# Mutating a nanobody against an Acidobacteriota PqqD family protein

The target was a PqqD family protein from Acidobacteriota, or possibly one domain of it.

Target sequence: MANDKAHLRTVANEDGAAILDTQQGTISTLNTTGGYVWQALEQGESEEAIVASLVEETGAPREVVAHDVSDFLASLKEHKLLSR

Starting nanobody (each chain numbered sequentially): QVQLVESGGGLVQAGGSLRLACIASGRTFSIATMAWFRQAPGKEREFVAAIRWKNGRTYYGESVKGRFTISRDNAKNTVYLQMNRLKPEDTAVYFCAADTIELGFIGLPSDYQFWGQGTQVTVSS

Backbone model:
Amino acid sequence: MANDKAHLRTVANEDGAAILDTQQGTISTLNTTGGYVWQALEQGESEEAIVASLVEETGAPREVVAHDVSDFLASLKEHKLLSR
Amino acid sequence: QVQLVESGGGLVQAGGSLRLACIASGRTFSIATMAWFRQAPGKEREFVAAIRWKNGRTYYGESVKGRFTISRDNAKNTVYLQMNRLKPEDTAVYFCAADTIELGFIGLPSDYQFWGQGTQVTVSS
């Protein structure tokens, strides 16, 4: 799921991310894993690929990771950081 | 800037119940999510439960779903974990954790900035 909103400005590193929404004038901050997933979404990676990468990187149970990714994506949509 | 203190741990027989509390102090207005993790000897920290501060939405690890309940008391800056039908497999040190970033992951220990010292729960068979 790619993020193609030109009004968003991202500053990101391995410790997280901050996203400026220039239309709403708001700043959203993302924790470490949230920032990682946001950057993967900006690069066009699929939800399934992101889950797989996180399982590999963290060793966490796939069920936990998959649920957390799904919930995180829903949160991004609620904050208008992802299109439908 | 946030301090977390757990209480309520102890020894209990299998099938029994315990209620853990985590009291937050300091810059508590910055808390977005509070969670419980547990760590058994020789194992990694395992996600137990979390609650989003703003909307009260709760999340549970699969191994505790239906048996444990996380709740909060906003007036006391306190989060509780009600643990019912305890099993020997629930034996662990239970840690309270807080994340001050509203958008993010809930189930990974690396995404929480503040941690309590832990409280021991021992479930005997």

All structures and binding outcomes here come from computed predictions, not measurements.

## Candidate 1: Y59V/G104R/F105W/L108I

In the nanobody's CDR2, Tyr59 hydrogen-bonded to target Asp71. In CDR3, Gly104 grazed target Asn31 and Phe72, Leu108 rested on target Thr33, and Phe105 sat among target Thr33, Gly34, Val37, Leu54, Asp68, Val69 and Phe72.

Predicted affinity decreased, and the starting design remained the parent sequence. No reliable pose emerged. Arginine or tryptophan may have crowded the interface, but the mutations could not be judged separately.

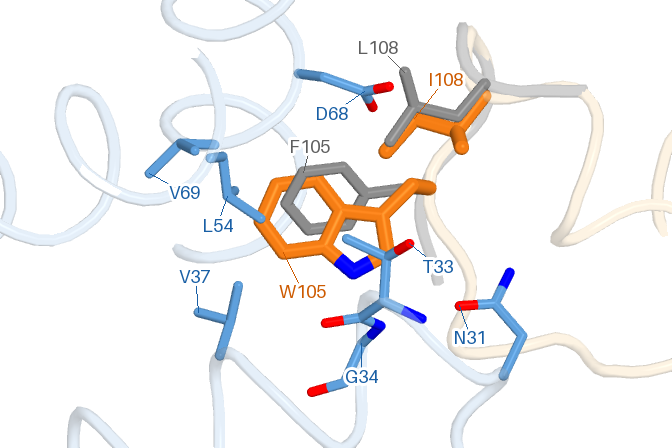
F105W and L108I overlaid on the parent's pose near target Thr33, Val37, Leu54 and Val69, with old side chains gray, new ones orange and target residues blue. Dashes in these pictures mark polar contacts in a single prediction; only those that persist from model to model count as bonds in the text.

## Candidate 2: T58E/T100R/I101A/G107Y

Binder Thr58 (CDR2) and Thr100 (CDR3) had no lasting contacts. Ile101 lay against target Thr29, Leu30 and Asn31, while Gly107's backbone hydrogen-bonded to target Asp68.

Predicted binding improved greatly, making this the parent sequence. Tyr107 added packing against target Val64, His67 and Asp68, plus a hydrogen bond to His67. Ala101 still touched target Leu30 and Asn31, Arg100 brushed target Thr29, and Glu58 made no steady contact. Binder Glu102 gained backbone pairing with target Thr29, while Arg52 lost its salt bridge to target Asp71. Both the new aromatic surface and the strand pairing plausibly helped.

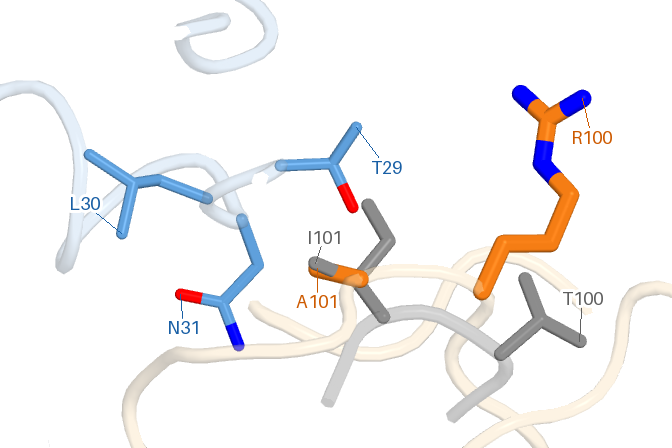
I101A and T100R beside target Thr29, Leu30 and Asn31.

## Candidate 3: L103F/G104L/I106V/L108I

Within CDR3, Leu103 paired its backbone with target Thr29 and Asn31 and leaned on Leu30, Ser75 and His79. Ile106's backbone bonded to target Asp68, while Gly104 and Leu108 made only glancing contacts.

The candidate badly underperformed in silico and was dropped. Its binding mode was uncertain; extra bulk at 103 and 104 may have obstructed the loop's approach.

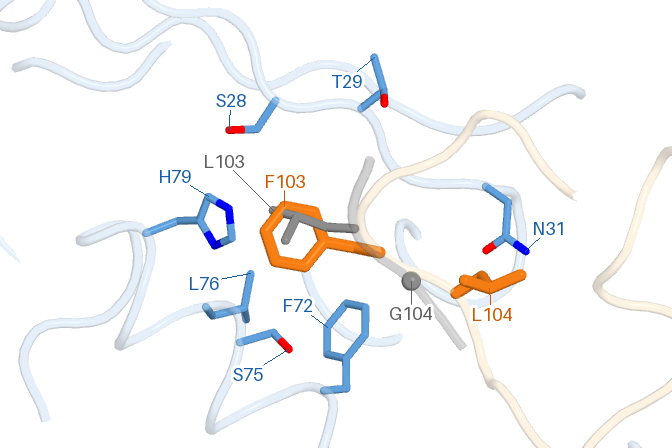
L103F and G104L near target Thr29, Asn31, Phe72 and His79.

## Candidate 4: I106V

Binder Ile106 reached target Asp68 only through its backbone, and valine trimmed its side chain by one carbon.

Predicted affinity rose sharply, and I106V joined the parent sequence. Val106 itself had no steady contact. Instead, binder Arg57 formed a salt bridge with target Asp68, Glu62 met target Pro61, and Tyr107 reached target Thr58. The smaller residue probably let the nanobody settle differently.

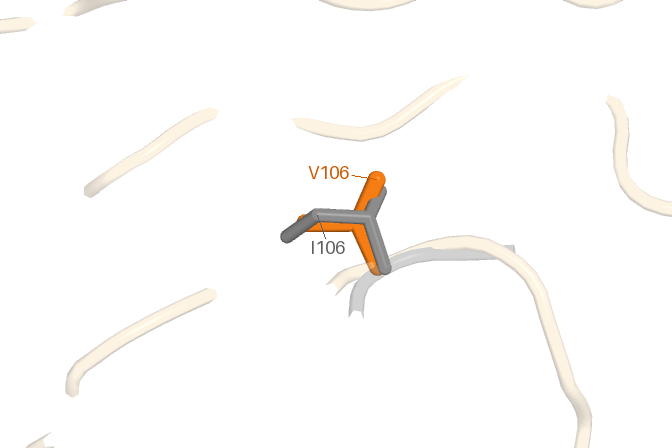
I106V, with the previous binder overlaid on the new pose.

## Candidate 5: N55G

Asn55, in the binder's CDR2, made no consistent contact with the target.

Predicted binding became much weaker, so Asn55 stayed. Gly55 was also out of contact, but the new interactions of binder Arg57, Glu62 and Tyr107 disappeared. Glycine's flexibility may have loosened the loop presenting Arg57.

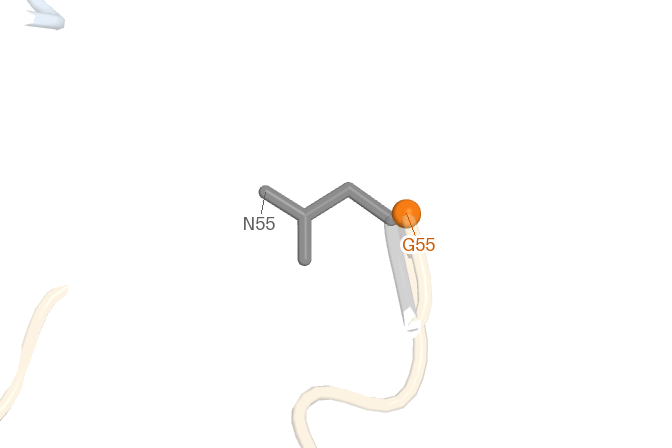
N55G, with the previous binder superimposed on the new pose.

## Candidate 6: G56D

The neighboring CDR2 residue, Gly56, also lay clear of the target.

Predicted binding was essentially unchanged, and the parent was kept. Asp56 found no partner, and a new salt bridge between binder Lys54 and target Glu78 brought no evident benefit.

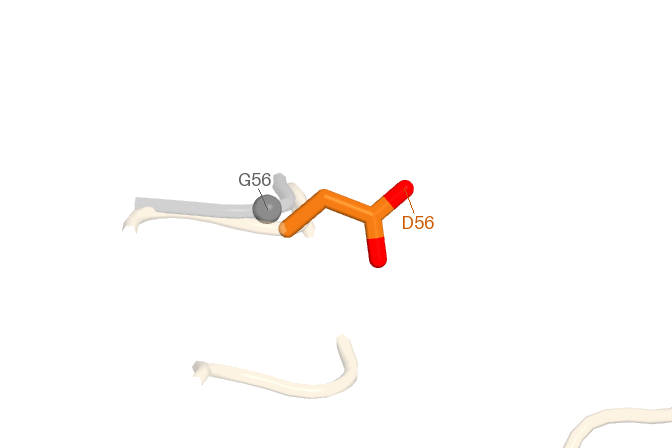
G56D, with no target residue close enough to show.

## Candidate 7: G104R

Binder Gly104 lightly touched target Asn31, Gly34 and Phe72.

Arginine here was expected to reduce affinity severely and was rejected. The complex had no dependable pose, suggesting that those light contacts marked a gap too narrow for a long, charged side chain.

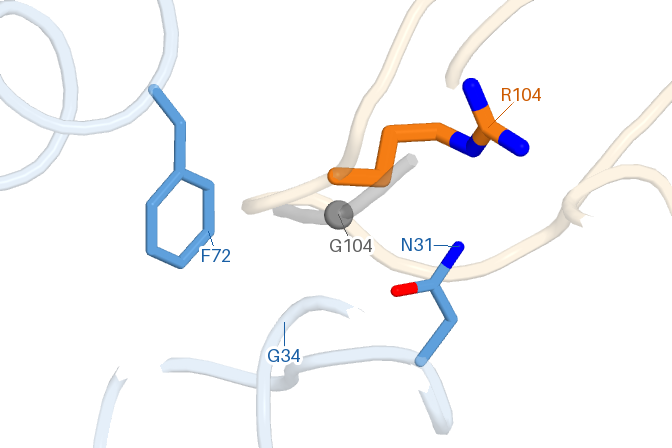
G104R beside target Asn31, Gly34 and Phe72.

## Candidate 8: K54R

Lys54 in the binder's CDR2 had no stable partner on the target.

This candidate matched the parent in silico and was not adopted. Arg54 kept the positive charge and likewise stayed out of contact.

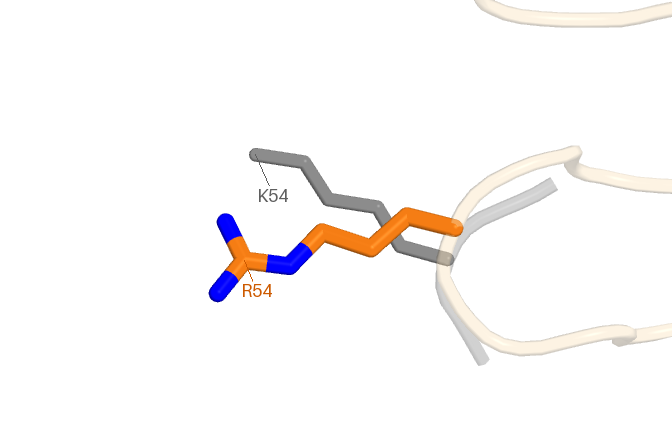
K54R, with no target residue nearby.

## Candidate 9: L103I

Binder Leu103 combined backbone pairing with side-chain packing against target Leu30, Ser75 and His79.

Its isomer lowered predicted affinity, so leucine remained. Ile103 preserved the pairing but shifted toward target Phe72 and Leu76, leaving Leu30 and Ser75. The salt bridge from binder Arg57 to target Asp68 also broke. Branching close to the backbone may have altered how the loop sat.

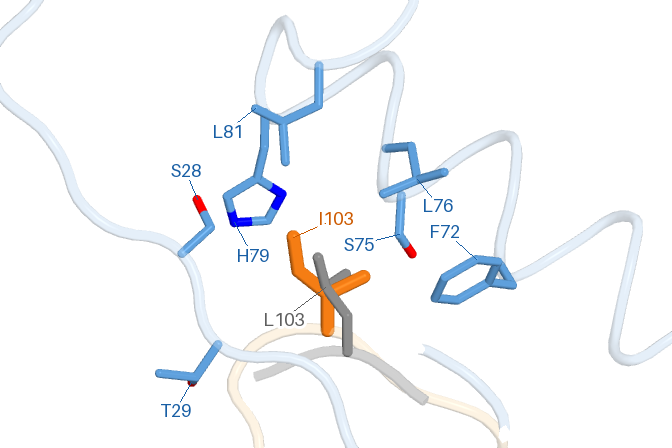
L103I near target Phe72, Ser75, Leu76 and His79.

## Candidate 10: G104F/Y107W/L108I/S110F

Along CDR3, Gly104 occupied its narrow gap, and Tyr107 contacted target Thr58, Ala60, Val64 and Asp68. Leu108 touched target Thr58, and Ser110 met target Thr32.

Predicted binding fell steeply, leaving the parent in place. No trustworthy pose was found. Phenylalanine at the cramped position 104 was a likely culprit, though the other mutations could have contributed.

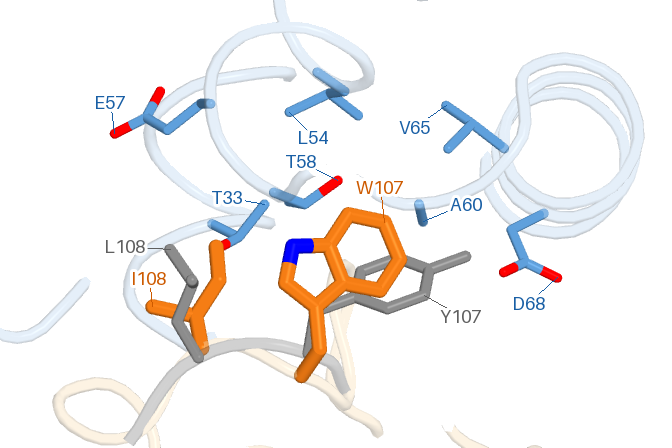
Y107W and L108I overlaid on the parent's pose near target Thr33, Thr58, Ala60 and Asp68.

## Candidate 11: D111E

Asp111 in CDR3 lay against target Asn31 and hydrogen-bonded to the backbone and side chain of target Thr33. This was the start of a helix, where exposed backbone amides suit a carboxylate.

Lengthening the acid caused a large decrease in predicted affinity, and aspartate was retained. Glu111 kept those contacts, but binder Arg57 lost its salt bridge and Asp99 stopped packing against target Asn31. Accommodating the extra carbon may have nudged the nanobody out of position.

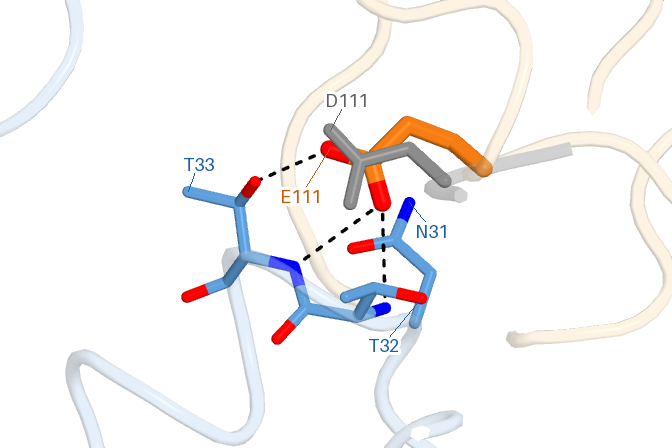
D111E beside target Asn31, Thr32 and Thr33.

## Candidate 12: T33S

The binder's own Thr33, in CDR1, had no steady contact with the target.

Serine outperformed it in silico and entered the parent sequence. Ser33 stayed out of contact, but binder Tyr59 gained packing on target Val64 and a hydrogen bond to Asp68. Binder Asp111 also added a backbone hydrogen bond to target Asn31. Removing a methyl group perhaps eased the arrangement of neighboring loops.

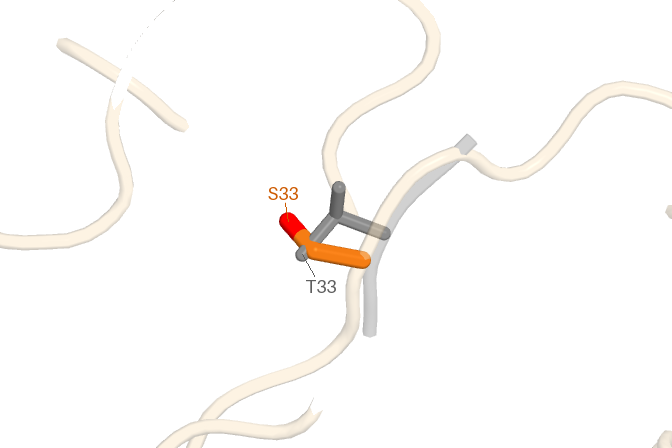
T33S on the binder, with no target residue close enough to show.

## Candidate 13: L103R

Binder Leu103 still rested against target Leu30, Ser75 and His79.

Predicted affinity held about level, so the parent stood. Arg103 kept the backbone pairing, packed against target Leu30, Phe72 and His79, and hydrogen-bonded to Ser75 and His79. Unbranched near the backbone, its hydrocarbon stem could apparently stand in for leucine.

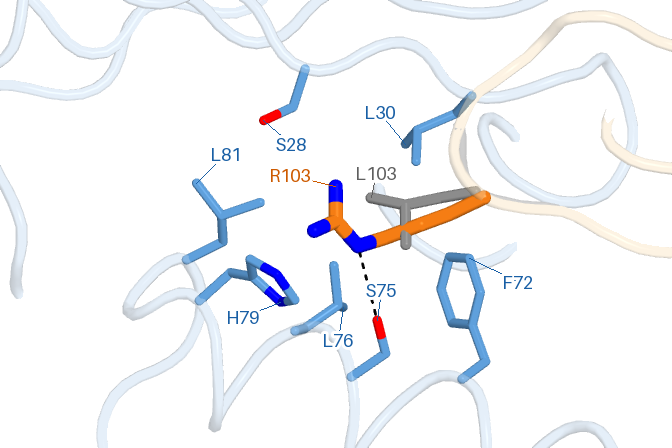
L103R near target Leu30, Phe72, Ser75 and His79.

## Candidate 14: Y107M

Binder Tyr107 now lay on target Thr58 and Ala60 and hydrogen-bonded to Asp68.

Methionine was set aside because predicted binding was greatly reduced. Met107 moved to target Val64, His67 and Asp68. Binder Arg57 lost target His67 and Asp68, while Arg52 and Tyr59 returned to target Asp71, much as in the starting design. Tyrosine's ring and hydroxyl probably stabilized the newer arrangement.

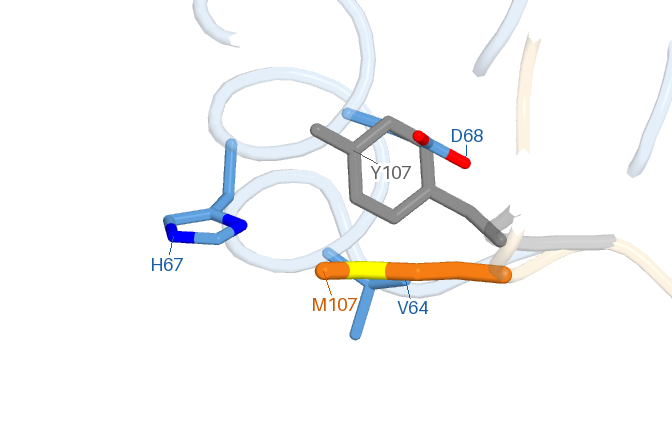
Y107M near target Val64, His67 and Asp68, with the previous binder overlaid on the new pose.

## Candidate 15: Y107G

This mutation restored the original glycine, removing the binder side chain that touched target Thr58, Ala60 and Asp68.

Predicted binding was weaker, and tyrosine stayed. Gly107 made no lasting contact, and binder Arg57 again left target His67 and Asp68. This supported a role for tyrosine, although the contacts did not explain why glycine cost less than methionine.

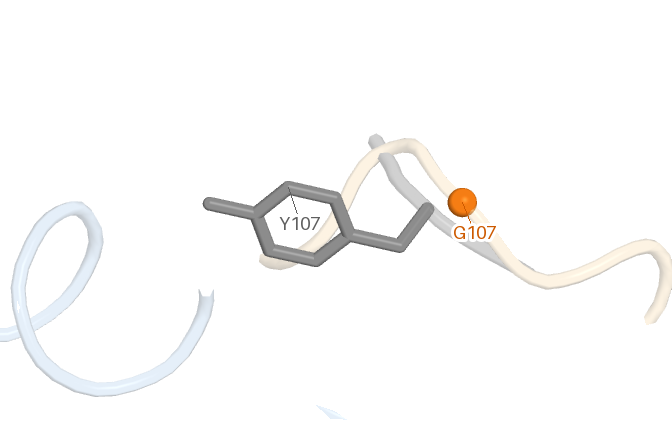
Y107G, with the previous binder laid over the new pose.

## Candidate 16: Y59H/D99T/G104T/F105Y

Binder Tyr59 contacted target Val64 and Asp68, and Asp99 hydrogen-bonded to target Asn31. Gly104 sat beside Asn31 too, while Phe105 filled its largely hydrophobic pocket.

The combination markedly underperformed in silico and was discarded. His59, Thr99 and Thr104 only skimmed the target. Tyr105 lost target Gly34, Val37 and Leu54, and binder Arg57 traded target Asp68 for Glu78. A hydroxyl may have been unwelcome deep in the pocket, but no single mutation could be blamed.

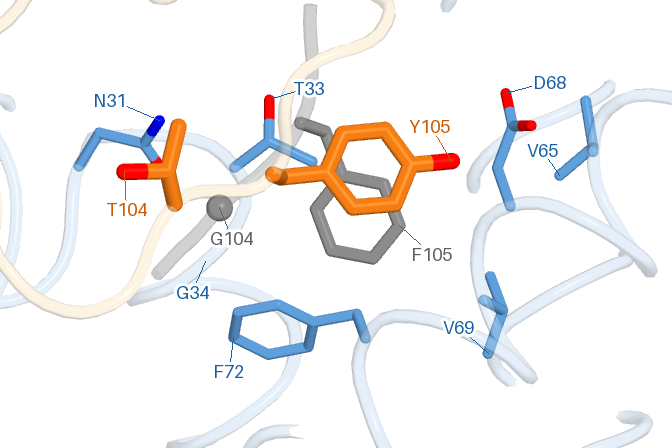
F105Y and G104T near target Asn31, Gly34, Val69 and Phe72.

## Candidate 17: G104S

Binder Gly104 remained in light contact with target Asn31, Gly34 and Phe72.

Serine left predicted binding about the same and was not carried forward. It packed against target Asn31, while binder Arg57 lost its hydrogen bond to target His67. The gap apparently had room for a very small side chain.

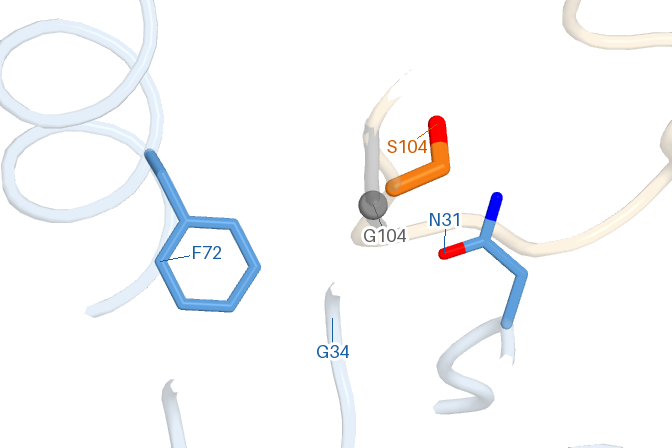
G104S beside target Asn31, Gly34 and Phe72.

## What the predictions favor

Candidate 12 was the best design, carrying T33S/T58E/T100R/I101A/I106V/G107Y. Its interface was confidently modelled, and its predicted binding was far stronger than the starting nanobody's.

Final sequence: QVQLVESGGGLVQAGGSLRLACIASGRTFSIASMAWFRQAPGKEREFVAAIRWKNGREYYGESVKGRFTISRDNAKNTVYLQMNRLKPEDTAVYFCAADRAELGFVYLPSDYQFWGQGTQVTVSS

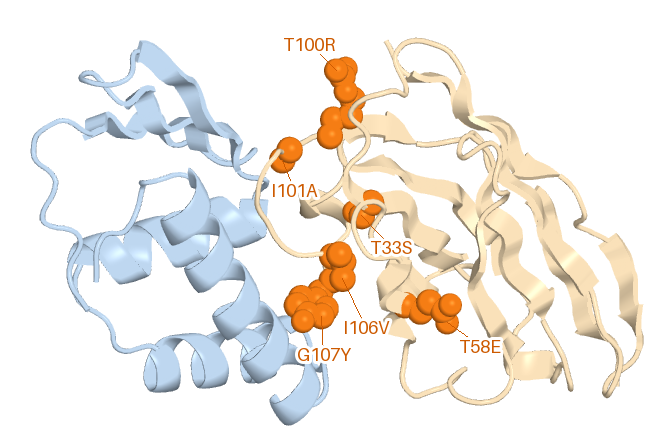
The final complex, with the target pale blue, the binder pale orange and mutated side chains as orange spheres.

The predictions favored an interface built around CDR3. Binder positions 102 and 103 paired with the target backbone at Thr29 and Asn31, with leucine or arginine preferred over isoleucine at 103. Position 104 suited glycine or serine. Phe105 filled the pocket between target helices, though it was never mutated alone. The short acid Asp111 fitted the helix start at target Thr33, with binder Asp99 bonding to target Asn31 nearby.

The favored pose also gathered binder Arg57, Tyr59 and Tyr107 around target Asp68, offering it a positive charge and aromatic hydrogen-bond donors. Smaller residues at binder positions 33 and 106 seemed to support this indirectly.

The predictions argued against bulk at binder position 104, a longer acid at 111, methionine or glycine at 107, and glycine at 55. Even residues that never touched the target could matter, apparently by holding the contacting loops in place.